Target, Copper resistance protein C: MNSNMSKRFIATALLMAGLAINQQAQAHAHLESASPANQSMVETSPKQLILSFSEGVEPAFSGVELKDGGSKTIATGEATVDPADKKKMIIPLSTPLAQGKYEVDWHAVAEDGHKTKGSYEFNVK

Starting nanobody binder, numbered sequentially along the chain: EVQLVESGGGLVQPGGSLRLSCAASGRTSSIVDMAWYRQAPGKGRELVAGITYGGSTKYADSVKGRFTISRDNAKNTLYLQMNSLRPEDTAVYYCVALAAPPGGSEAEDGPFVIYWGQGTLVTVSS

All structures and binding outcomes here are computed, not measured.

## Variant 1

Does L98D+F112Q weaken or strengthen binding to the target?

Prediction: Weakens it greatly. In the starting template, binder L98 rests against target F61 and V109, while binder F112 lies against target K115 and pairs backbones with G113. The variant has no reliable pose. Replacing both CDR3 hydrophobes with polar residues probably undermines that packing.

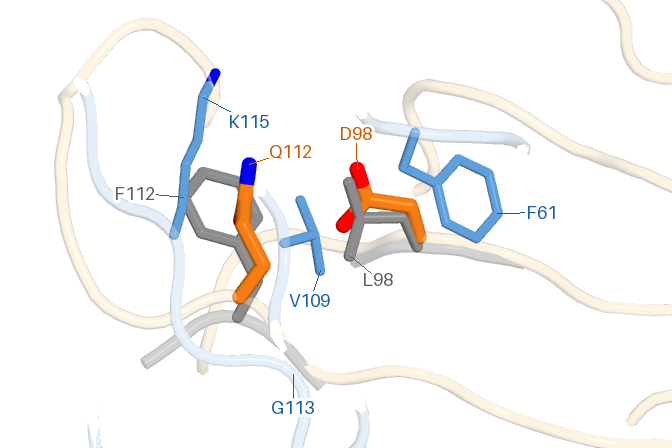
L98D+F112Q near target F61, V109, G113 and K115, with old side chains gray, new ones orange and target residues blue. Here and below, any dashes link polar atoms that lie close in one sampled model; the text follows the consensus of the predictions, so the two can differ.

## Variant 2

Should I worry that A107D+D109E might wreck binding?

Prediction: No, it should enhance it. Neither CDR3 position had a stable contact before. Now the binder's D107 backbone hydrogen-bonds to target K117, and the longer E109 meets target T116 and K117, bonding to the latter's backbone. Acidic residues plausibly suit this lysine-bearing strand.

Binder G110 also pairs backbones with target K115, and binder K64 forms a salt bridge with target E78, though binder K58 loses its bond to target A60. This becomes the template.

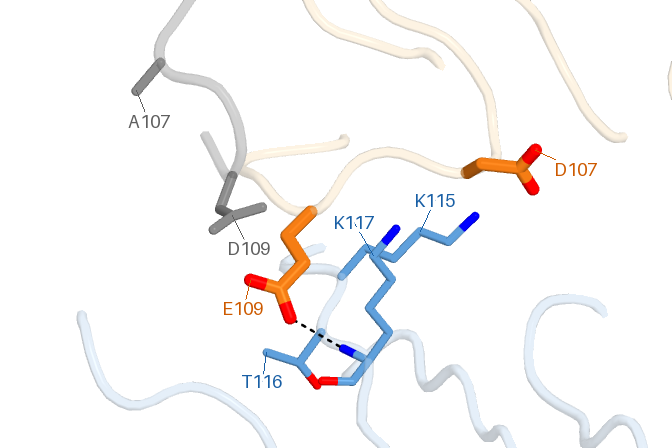
A107D+D109E beside target K115, T116 and K117.

## Variant 3

Does the M34F+L98F variant weaken or strengthen the binder's association with the target?

Prediction: Weakens it sharply. Binder M34 only grazes target F61 in the template, whereas binder L98 fits against F61 and V109. Two phenylalanines may crowd this patch or disturb the nanobody's core, but no dependable pose is available to check.

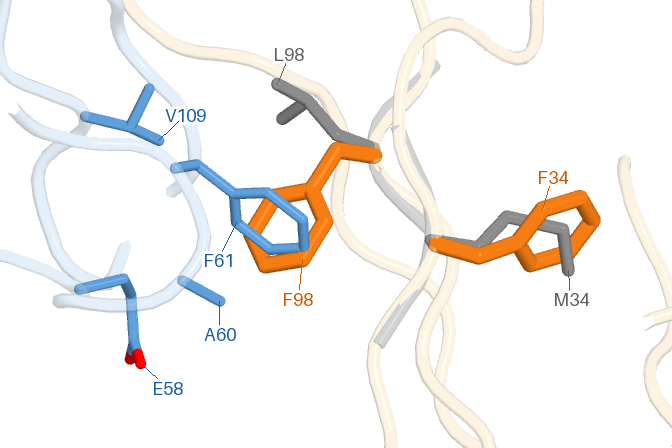
M34F+L98F overlaid on the template's pose, with target E58, A60, F61 and V109.

## Variant 4

Does L98M+V113N compromise recognition of the target?

Prediction: Yes, severely, leaving no convincing pose. Methionine is hydrophobic but lacks leucine's branched shape, which may matter against target F61 and V109. Binder V113 only brushes target G113, yet its polar replacement could also contribute.

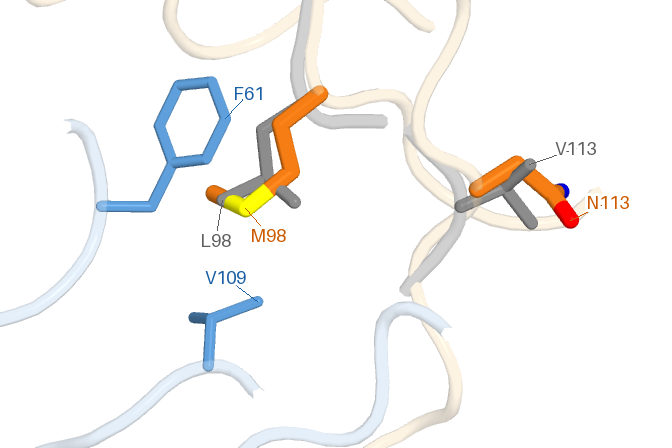
L98M+V113N with target F61 and V109.

## Variant 5

Does M34L+I114H weaken or strengthen binding?

Prediction: Weakens it greatly. The template's I114 sits against target G113, and its M34 scarcely reaches target F61. The variant cannot be placed reliably. Polar histidine may fit poorly where an aliphatic side chain covers glycine, although M34L could share the blame.

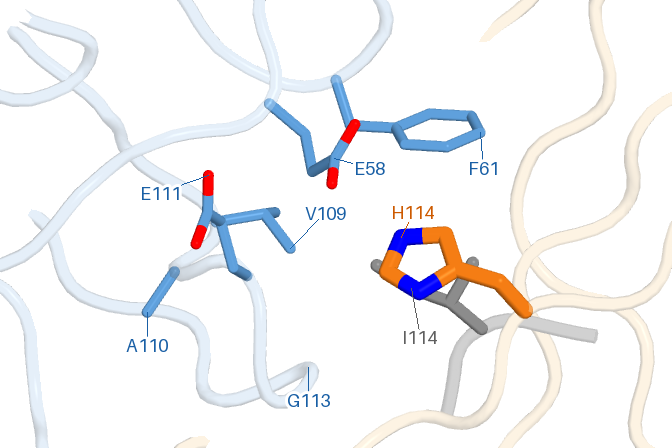
I114H amid target E58, F61, V109, A110, E111 and G113.

## Variant 6

Is there reason to fear that D33N+G110K harms binding?

Prediction: Yes, binding should worsen considerably. Binder N33 touches target F61 as D33 does, but binder K110 loses glycine's backbone bond to target K115. Binder E109 loses its target T116 contact and K117 bond, and the salt bridge to target E78 disappears. New contacts with target A60 and G113 do not compensate. Lysine's bulk and charge may push the loop off the strand.

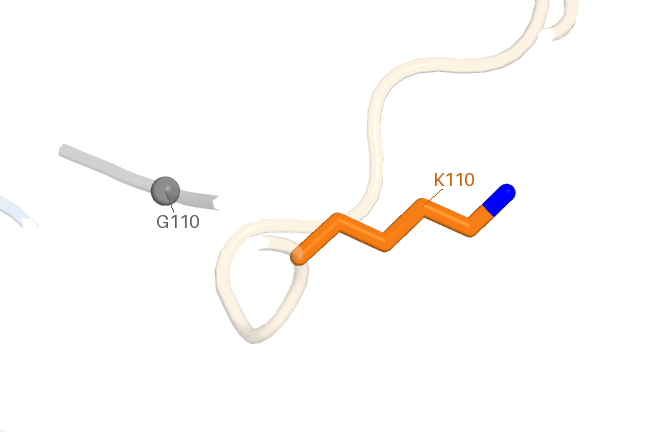
G110K, with the old binder overlaid on the new pose and no target residue close enough to draw.

## Variant 7

Does the Y53R+Y59V variant weaken or strengthen association with the target?

Prediction: Strengthens it. In CDR2, position 53 has no lasting contact before or after, and position 59 keeps its backbone hydrogen bond to target E78. The contacts leave the gain unexplained. Both substitutions enter the template.

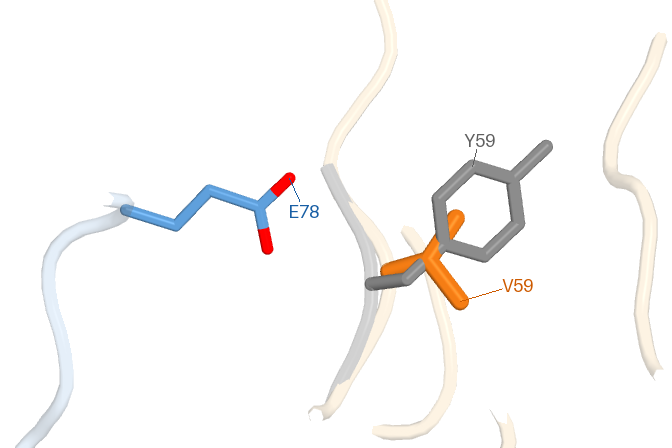
Y59V near target E78, with the old binder overlaid on the new pose.

## Variant 8

Does G110Y+I114P compromise recognition?

Prediction: Yes, recognition suffers badly. The template's G110 pairs backbones with target K115 and its I114 covers target G113, but the variant finds no credible pose. Losing glycine's flexibility and adding proline's constraint probably distorts CDR3 where it follows the target strand.

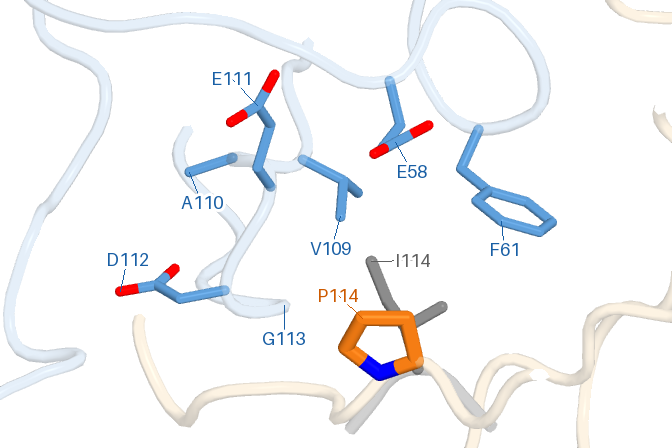
I114P with target E58, F61 and V109 through G113.

## Variant 9

Does E109R+P111D weaken or strengthen binding?

Prediction: Weakens it. Binder R109 keeps the bond to target K117's backbone but loses glutamate's packing against T116 and K117, and brings positive charge near lysines. Binder D111 retains proline's contact with target H114 and adds a hydrogen bond to it, apparently too little to compensate.

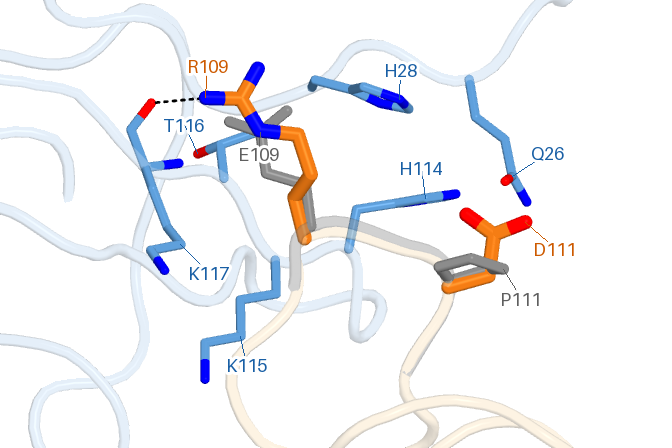
E109R+P111D with target Q26, H28 and H114 through K117.

## Variant 10

Should I worry about what V59Y+I114L does to binding?

Prediction: No, it seems to leave binding about the same. Binder position 59 still bonds through its backbone to target E78. Binder L114 keeps the target G113 contact and also reaches E58, F61 and E111, while binder F112 loses its backbone bond to target G113. Gains and losses may cancel, and the template stays.

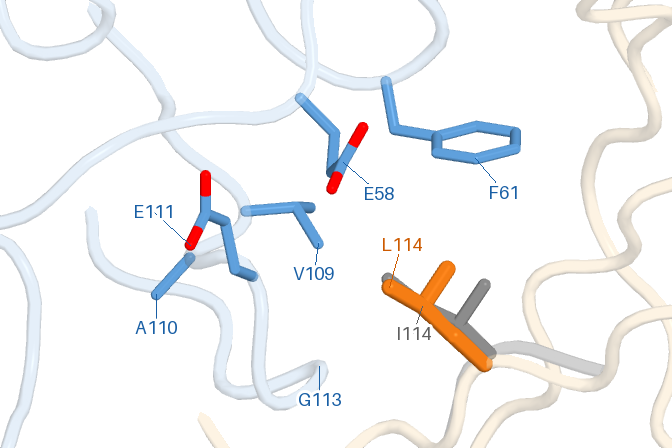
I114L amid target E58, F61, V109, A110, E111 and G113.

## Variant 11

Does the V32I+F112Y variant weaken or strengthen the association?

Prediction: Does neither appreciably. Binder position 32 remains without a stable contact. Binder Y112 preserves phenylalanine's packing against target K115 and backbone bond to G113, suggesting that either ring serves. Binder I114 adds a contact with target E58, but the template is unchanged.

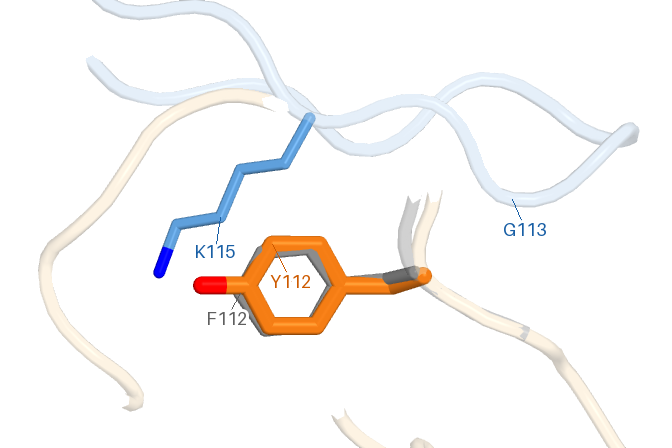
F112Y beside target G113 and K115.

## Variant 12

Does E108Y+I114H compromise recognition of the target?

Prediction: Yes, severely, and no trustworthy pose emerges. The template's E108 only skims target K115 and K117, while its I114 rests on target G113. A second large loss involving I114H casts suspicion on histidine, though removing an acid near two lysines may also hurt.

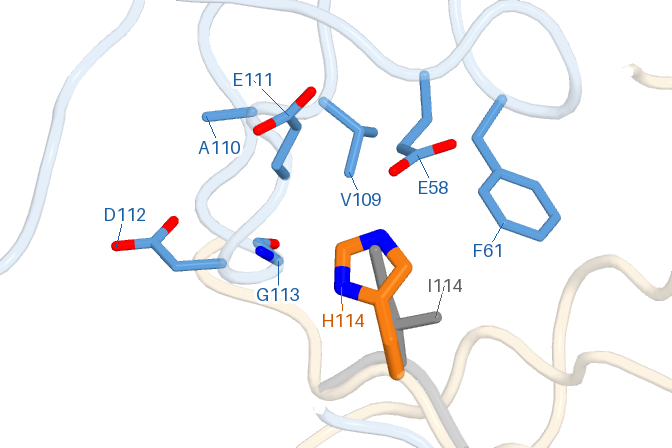
I114H overlaid on the template's pose, with target E58, F61 and V109 through G113.

## Variant 13

Does E109D+F112Y weaken or strengthen binding?

Prediction: Weakens it. Binder D109 still touches target K117 but loses the bond to its backbone and the contact with T116. Binder Y112 keeps phenylalanine's contacts, as in variant 11, so aspartate's shorter reach is the likelier cause.

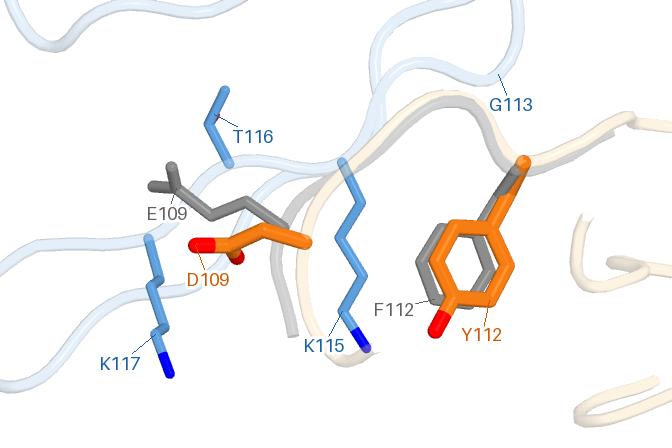
E109D+F112Y with target G113, K115, T116 and K117.

## Variant 14

Should I be concerned that V59Y+E108P might spoil binding?

Prediction: Yes, it should worsen greatly. Binder position 59 goes from bonding with target E78 to hardly meeting it. Binder E106 and D107 lose their backbone bonds to target K115 and K117, respectively, and binder E109 trades target T116 for a backbone bond with K115. Since variant 10 tolerates V59Y, proline reshaping the loop is the more plausible explanation.

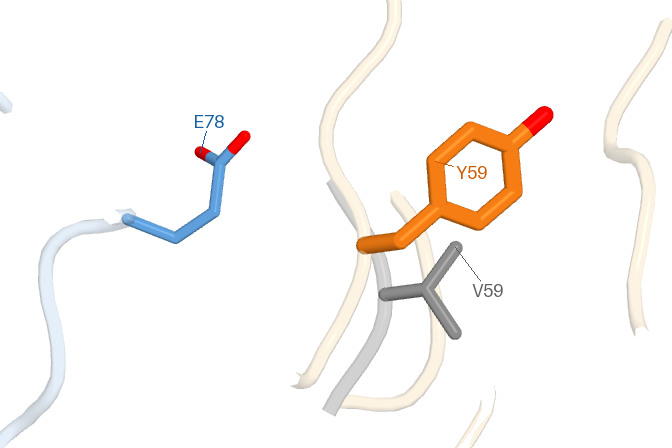
V59Y near target E78.

## Variant 15

Does the S29D+G104L variant weaken or strengthen association with the target?

Prediction: Strengthens it. Neither binder position, 29 in CDR1 or 104 in CDR3, holds a target contact before or after, so any effect is presumably indirect. Both substitutions are kept.

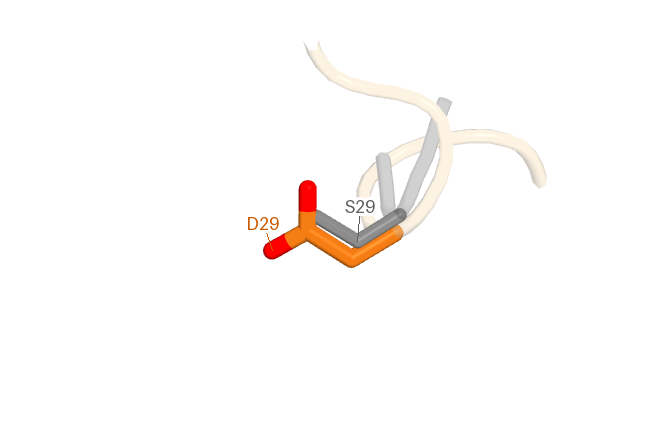
S29D, with no target residue close enough to draw.

## What this target wants

The best design is variant 15, which carries S29D+Y53R+Y59V+G104L+A107D+D109E. Its interface is modelled with confidence, and it is predicted to bind far better than the start.

Final sequence: EVQLVESGGGLVQPGGSLRLSCAASGRTDSIVDMAWYRQAPGKGRELVAGITRGGSTKVADSVKGRFTISRDNAKNTLYLQMNSLRPEDTAVYYCVALAAPPGLSEDEEGPFVIYWGQGTLVTVSS

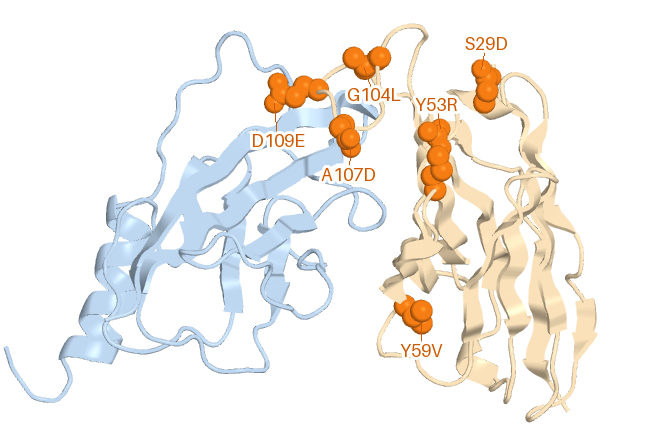
The final complex, with the target pale blue, the binder pale orange and side chains that differ from the start as orange spheres.

The predictions favor a binder that holds two neighboring surfaces, although paired substitutions make each single-position preference an inference. On the first, binder D33, A35, V96, L98 and I114 surround target F61. Nearby, binder Y37 and L47 cover target A60, with Y37 also hydrogen-bonding to target E58. Binder K58 bonds to the backbone of target P59 and S62, and binder K64 pairs with target E78.

On the second, CDR3 follows target G113 through K117, using the backbones of binder E106, D107, G110 and F112, while binder P111 rests against target H114.

The favored binder residues are leucine at 98, glutamate for its reach at 109, glycine at 110, phenylalanine or tyrosine at 112, and isoleucine or leucine at 114. The predictions argue against charge or a different shape at 98, a shorter or positive side chain at 109, bulk at 110, histidine at 114, and proline at 108 or 114.